Engineer: The target is bacterial inosine-5'-monophosphate dehydrogenase: MKQRVPVSQIMSKELITLNPKQSLYEAEKLFKKNNIRHIPVVENLKLLGMLSYSDLLKISYADVDDSDEAEDTSVSTVMYDMFSIPQIMTKAPLTVNTETTIKEVVEILAQQSFHSIPVVDHDEIKGIVTTTDILNYLLEQY

The starting nanobody, numbered sequentially along its chain, is: DVQLQASGGGSVQAGGSLRLSCVASQNISDFFFMGWYRQVPGSQRERVALILNDNPAYAGSVEGRFTISRDNAKNSIYLQMNNLKPEDSAVYYCRAFVSGPYWGQGTQVTVSS

Predicted starting complex, target first:
Amino acid sequence: MKQRVPVSQIMSKELITLNPKQSLYEAEKLFKKNNIRHIPVVENLKLLGMLSYSDLLKISYADVDDSDEAEDTSVSTVMYDMFSIPQIMTKAPLTVNTETTIKEVVEILAQQSFHSIPVVDHDEIKGIVTTTDILNYLLEQY
Amino acid sequence: DVQLQASGGGSVQAGGSLRLSCVASQNISDFFFMGWYRQVPGSQRERVALILNDNPAYAGSVEGRFTISRDNAKNSIYLQMNNLKPEDSAVYYCRAFVSGPYWGQGTQVTVSS
Repeated sequence: MKQRVPVSQIMSKELITLNPKQSLYEAEKLFKKNNIRHIPVVENLKLLGMLSYSDLLKISYADVDDSDEAEDTSVSTVMYDMFSIPQIMTKAPLTVNTETTIKEVVEILAQQSFHSIPVVDHDEIKGIVTTTDILNYLLEQY
Repeated sequence: DVQLQASGGGSVQAGGSLRLSCVASQNISDFFFMGWYRQVPGSQRERVALILNDNPAYAGSVEGRFTISRDNAKNSIYLQMNNLKPEDSAVYYCRAFVSGPYWGQGTQVTVSS
């Protein structure tokens, strides 16, 4: 019988995270530097939420007038001074635990438009599992 | 399409108060943000106040004097404007962002010295 493999065997344990006291400017730098779309917001190993790059893009529209004079290349970050990470993050992101199987994670990813899922035990973040982690696992099986 | 209907403008003496209302045509609990902007003729619209879910933010020129609030049951946001100054005179516009931005019609606020 096949052994069911827990996600903890393939998840990324070296996390890129944000602290809730960090600025949205620091968040944008992490998104761009690492070419990622979602970052867990963590304090003392506790997952507080998930910040997406699309959330930053959406709030930038609050500063941009949609007048006929709109500049086509400029994105204003003035709004980053007005909000904090906890105010804009998703506070109840979907998570799995370290005993969740790779099959169960694949089923979640296949049904949703997600590309990564935080792995949490006892309210503490343990890692993140990505579609890339899944693909690397499958390659190792051959 | 989202329709936004702003109201509550008028004329008031300096130091006075007004309350603006904006009613949306659909459930605002799904909106990413709503807010108030204002425009003086010959100038660009400027941001006055925003509410993202339940988190308000204000322009520095109005902080402490204006309060934005939302009432999901009435599909409305409000702007309570206290201690009004002549420089607050403008057309005030309601704005919402859902999957894209939407504007309401403006309501005139005139503050006399």

Analyst: Every structure and binding outcome here comes from computation rather than experiment.

Engineer: Do Phe32Gln and Ala57Val in the binder compromise recognition of the target?

Analyst: Yes, predicted recognition suffers severely. Binder Phe32, in CDR1, originally rests against target Lys58 and Ile59, and Ala57, in CDR2, against target Met82 and Phe83. The variant has no reliable placement, and neither change can be blamed alone. The starting design remains our template, the best so far.

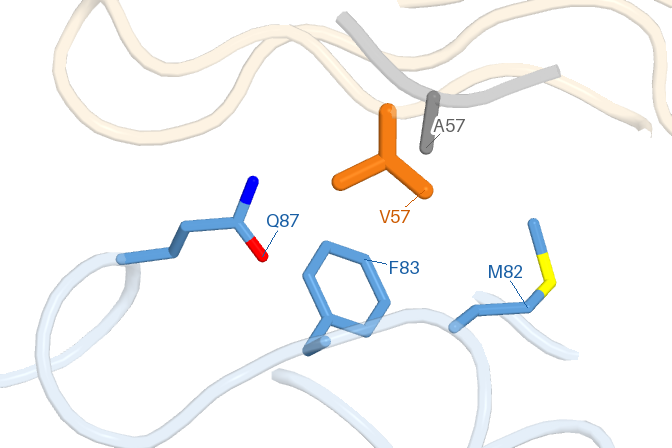
Ala57Val near target Met82, Phe83 and Gln87, with the old side chain gray, the new orange and target residues blue. Throughout, dashed lines are the polar contacts of just the one model drawn; only those that persist from model to model count as bonds in the text.

Engineer: If Arg95Val and Phe97Leu go into CDR3, is the complex more or less stable?

Analyst: Much less stable, in the model. Arg95 hydrogen-bonds to the backbone of target Tyr61, while Phe97 lies against target Lys58 and Tyr61. Removing both the donor and the ring may explain why no convincing complex emerges.

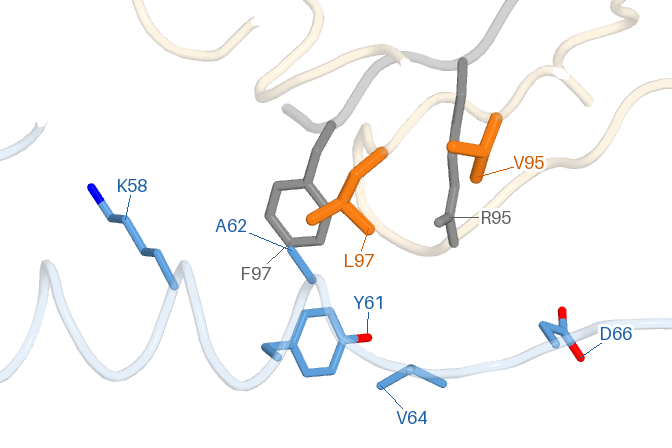
Arg95Val and Phe97Leu near target Lys58, Tyr61 and Asp66.

Engineer: Might the Leu50Gln, Pro101Ile variant be expected to bind more poorly?

Analyst: Yes, far poorer binding is expected. Leu50, in CDR2, touches target Ala62 and Phe83, whereas Pro101, in CDR3, has no consistent partner. Polar glutamine may suit that greasy patch badly, but the variant's placement is uncertain.

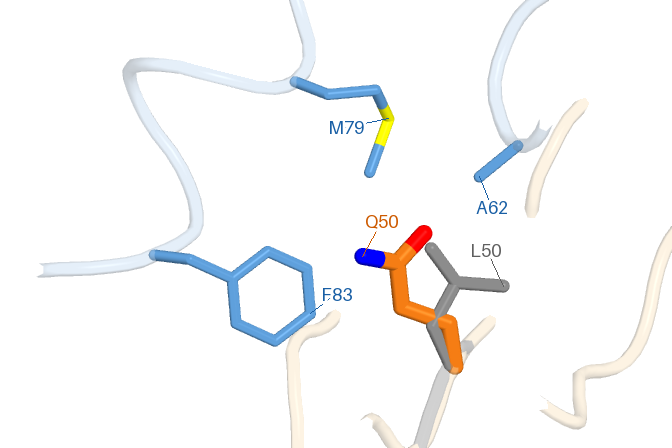
Leu50Gln, overlaid on the template's pose, near target Ala62, Met79 and Phe83.

Engineer: Is the Phe32Trp variant a poorer binder than the template?

Analyst: No, it is predicted to be about equivalent, so the template stays. The larger ring keeps target Lys58 and trades Ile59 for Tyr61, while binder framework residue Arg47 loses its salt bridge to target Asp63.

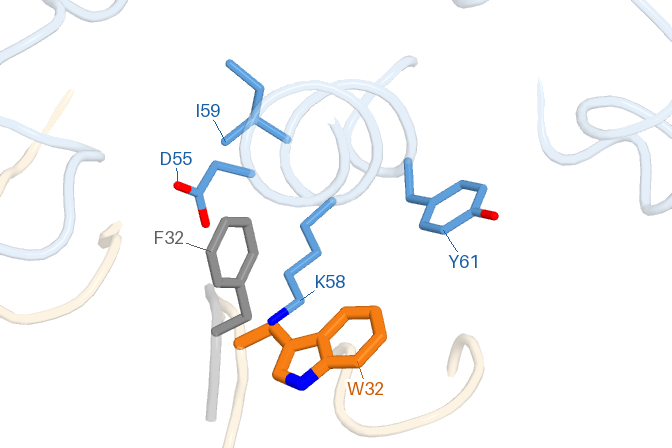
Phe32Trp near target Asp55, Lys58, Ile59 and Tyr61.

Engineer: What consequence does Asn53Arg have for binding?

Analyst: Predicted binding becomes stronger. This CDR2 asparagine has no lasting contact, but arginine forms a salt bridge with target Asp55, leans on target Ile88 and hydrogen-bonds to its backbone. Length and positive charge probably both help. Binder Leu52 also gains target Ile59, and Pro101 gains target Tyr61, though Ala57 leaves target Met82. This becomes the template.

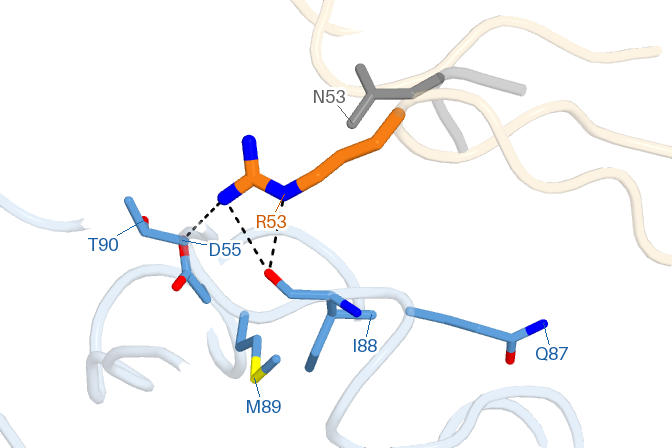
Asn53Arg near target Asp55, Ile88 and Met89.

Engineer: Do Leu52Ser and Ala57Val compromise recognition?

Analyst: Yes, predicted recognition is badly compromised, with no dependable docking. Leu52, in CDR2, sits against target Ile59, Phe83 and Ile88, and Ala57 shares that phenylalanine. Serine seems too small and polar for this cluster, although Ala57Val appears in another failed pair and may contribute.

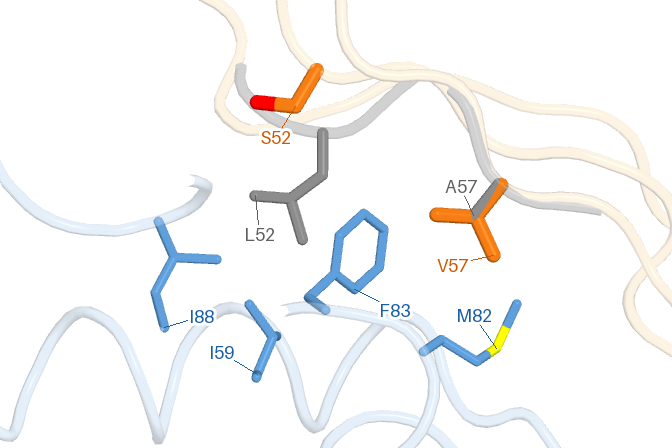
Leu52Ser and Ala57Val, overlaid on the template's pose, near target Ile59, Phe83 and Ile88.

Engineer: With Leu52Pro and Pro101Leu, would the complex be more or less stable?

Analyst: Less stable, by prediction. Proline at 52 keeps target Ile59 and Phe83 but loses Ile88, while leucine at 101 still meets target Tyr61. Thinner packing could be responsible, as could altered backbone flexibility in either loop.

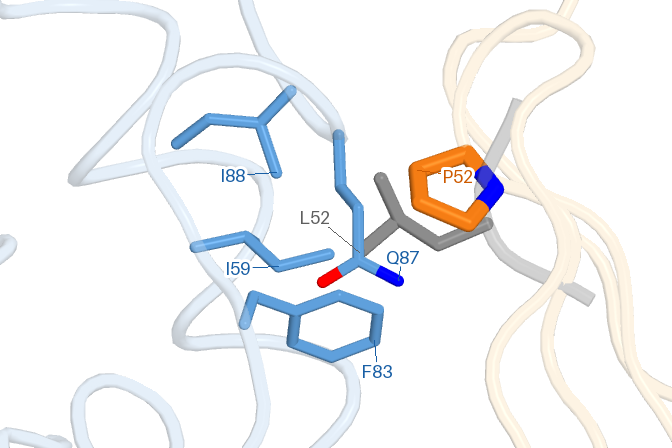
Leu52Pro near target Ile59, Phe83 and Ile88.

Engineer: Should we expect poorer binding from Leu52Ile with Phe97Leu?

Analyst: Yes, poorer binding is expected. Isoleucine holds target Phe83 and Ile88 but loses Ile59. Leucine at 97 retains target Lys58 and Tyr61, though without an aromatic face. Either difference might matter.

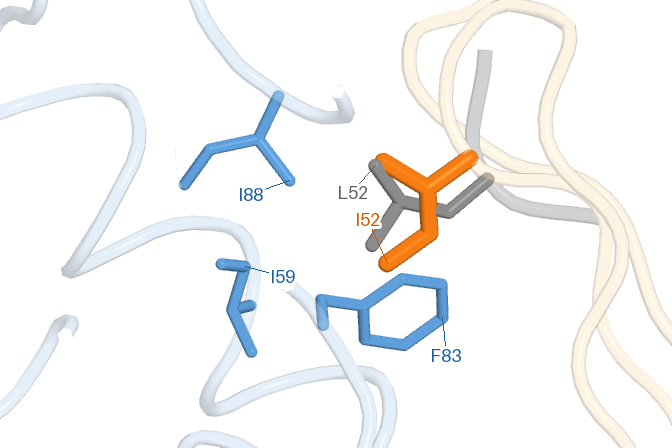
Leu52Ile near target Ile59, Phe83 and Ile88.

Engineer: Is the Leu50Asn variant a poorer binder than the template?

Analyst: Yes, far poorer in the model. Leu50 lies against target Phe83, and with asparagine the binder finds no well-defined position. This lone change suggests that a small polar amide cannot replace leucine's hydrophobic surface here.

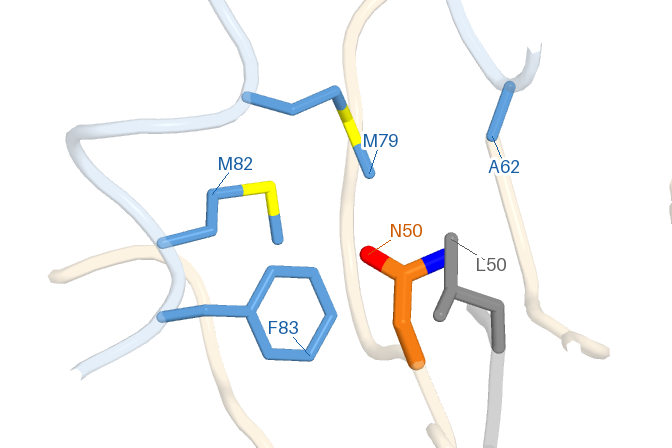
Leu50Asn near target Ala62, Met79, Met82 and Phe83.

Engineer: What do Leu52Val and Phe97Tyr do to binding?

Analyst: Computed binding becomes stronger, and both join the template. Valine keeps target Ile59, Phe83 and Ile88, and tyrosine keeps target Lys58 and Tyr61. Binder Arg53 now touches target Met89 and bonds to its backbone. Perhaps the smaller valine lets CDR2 settle closer, but the credit belongs to the pair.

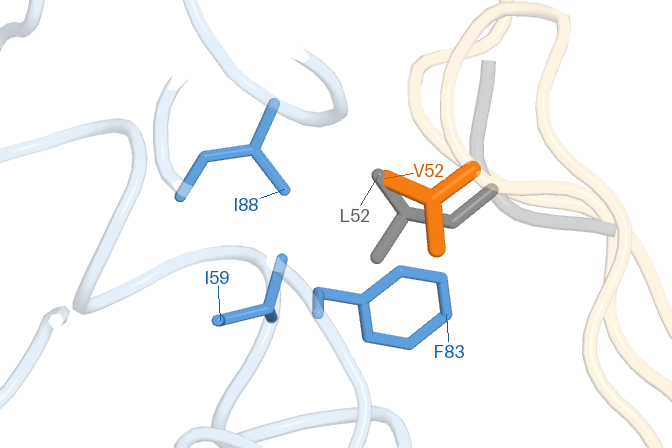
Leu52Val near target Ile59, Phe83 and Ile88.

Engineer: Do the reversions Val52Leu and Arg53Asn compromise recognition?

Analyst: Yes, predicted recognition drops sharply. Leucine loses target Ile59. Asparagine bonds only to the backbone of target Gln87, giving up the Asp55 salt bridge and hydrogen bonds to target Ile88, Met89 and Thr90. Binder Arg47 also loses its bridge to target Asp63. This fits the earlier benefit of arginine, without isolating it.

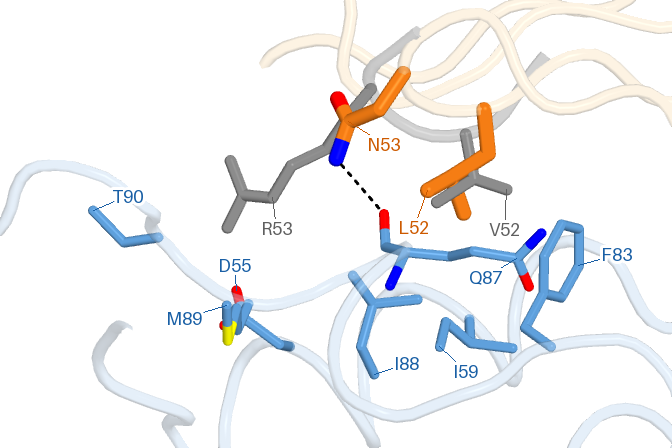
Val52Leu and Arg53Asn near target Asp55, Ile59, Gln87 and Ile88.

Engineer: If Phe32Trp goes into the current template, is the complex more or less stable?

Analyst: Less stable this time, the model suggests. Tryptophan keeps target Asp55, Lys58 and Ile59 and adds Ile88. However, binder Leu50, Val52 and Arg53 lose packing against target Ala62, Ile88 and Met89, respectively. Bulk that the starting design tolerates may now displace CDR2.

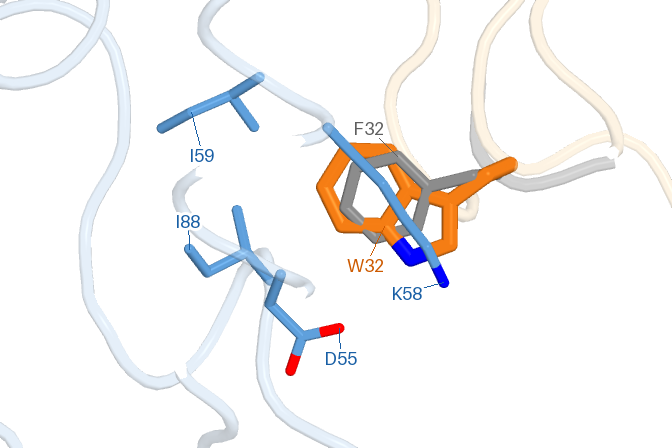
Phe32Trp near target Asp55, Lys58, Ile59 and Ile88.

Engineer: Might the Leu50Tyr, Asn55Tyr variant bind more poorly?

Analyst: Yes, much poorer binding is expected. Leu50 contacts target Ala62 and Phe83, and Asn55, in CDR2, bonds to the backbone of target Gln87. The large rings may crowd these sites, but there is no trustworthy arrangement to show it.

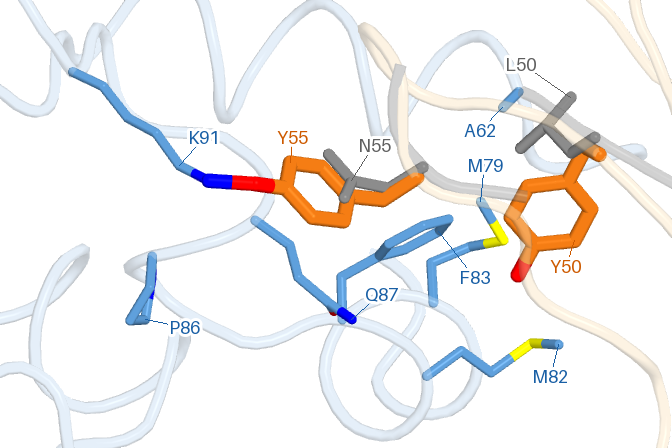
Leu50Tyr and Asn55Tyr near target Ala62, Phe83 and Gln87.

Engineer: Does Tyr97Arg make a poorer binder than the template?

Analyst: Yes, a far poorer one is predicted. Arginine abandons the ring's packing against target Lys58 and Tyr61, instead bonding to the latter's backbone and touching target Ala62. Despite gains elsewhere, binder Phe33 loses target Tyr61, and binder Tyr37 loses target Ala62 and Val64. A positive charge may also be unwelcome near the lysine.

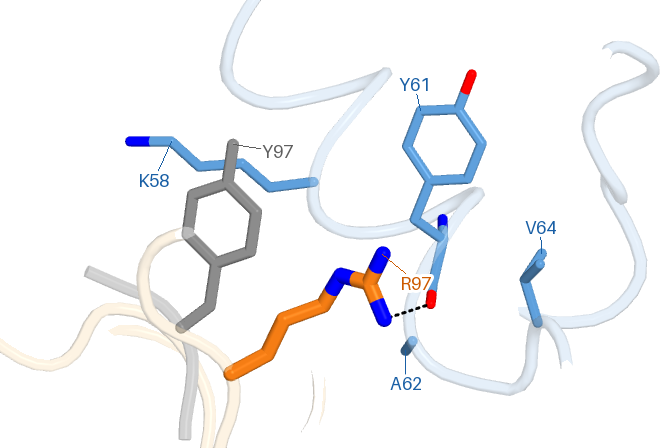
Tyr97Arg near target Lys58, Tyr61, Ala62 and Val64.

Engineer: What consequence do Phe32Asp and Asn55Thr have?

Analyst: Predicted binding becomes much weaker. Aspartate forms a salt bridge with target Lys58 but loses Asp55 and Ile59. Threonine touches target Phe83 and Gln87 without asparagine's backbone bond. Binder Val52 also loses target Ile88, and Arg53 loses target Met89. The new charge pair apparently cannot repay those losses.

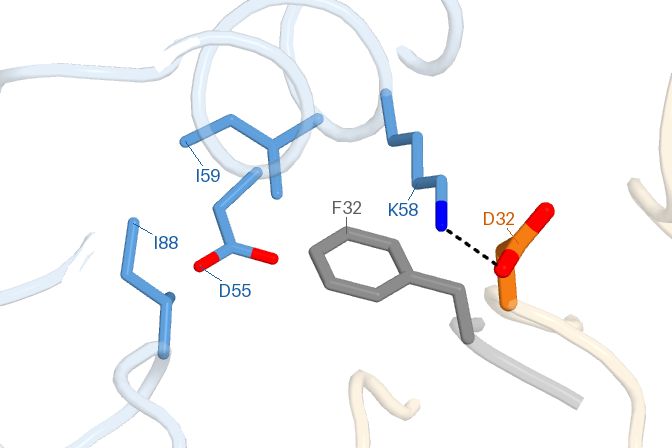
Phe32Asp near target Asp55, Lys58 and Ile59.

Engineer: Do Ala57Trp and Val98Ala compromise recognition?

Analyst: No, predicted recognition improves, and both are kept. Tryptophan meets target Phe83 as alanine does, plausibly covering more of it. Position 98, in CDR3, has no persistent contact either way. Binder Arg47 gains a hydrogen bond to target Ala62's backbone, Asn55 one to target Lys91, and Arg95 a salt bridge to target Asp66, while Leu50 leaves target Ala62. Either change could drive these shifts.

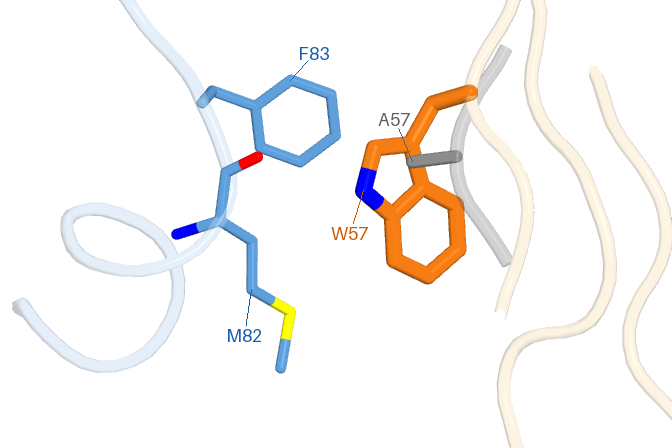
Ala57Trp near target Met82 and Phe83.

Engineer: Which design is best overall?

Analyst: The one carrying Leu52Val, Asn53Arg, Ala57Trp, Phe97Tyr and Val98Ala. It is predicted to bind far better than the start, with moderate confidence in its interface. Its sequence is: DVQLQASGGGSVQAGGSLRLSCVASQNISDFFFMGWYRQVPGSQRERVALIVRDNPWYAGSVEGRFTISRDNAKNSIYLQMNNLKPEDSAVYYCRAYASGPYWGQGTQVTVSS

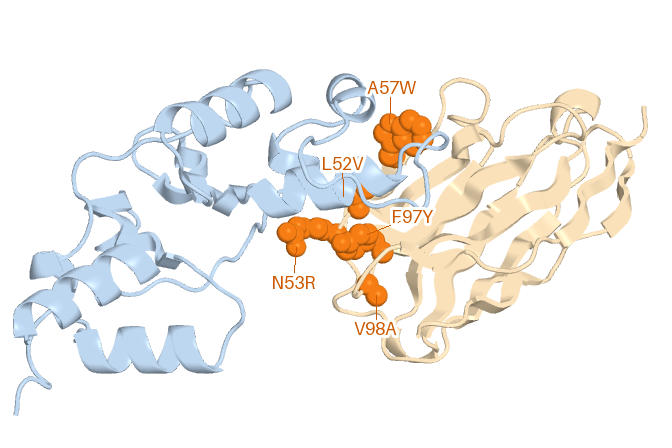
The final complex, with the target pale blue, the binder pale orange and side chains that differ from the start as orange spheres.

Engineer: What does this target want from a binder?

Analyst: The predictions favor hydrophobic packing supported by polar anchors. Compact Val52 meets target Ile59, Phe83 and Ile88, with Trp57 also against that phenylalanine. Aromatic Phe32, Phe33 and Tyr97 cover the target helix around Lys58 and Tyr61.

The clearest single gain is long, positive Arg53, reaching target Asp55 and the backbone around Ile88. Binder Tyr37, Arg47, Asn55 and Arg95 also bond to the target backbone, and those arginines pair with target Asp63 and Asp66.

The predictions disfavor a polar amide at binder position 50, arginine at 97 and, once CDR2 is remodelled, tryptophan at 32. Polar residues at 32 and serine or proline at 52 also look unfavorable, though that evidence comes only from paired changes.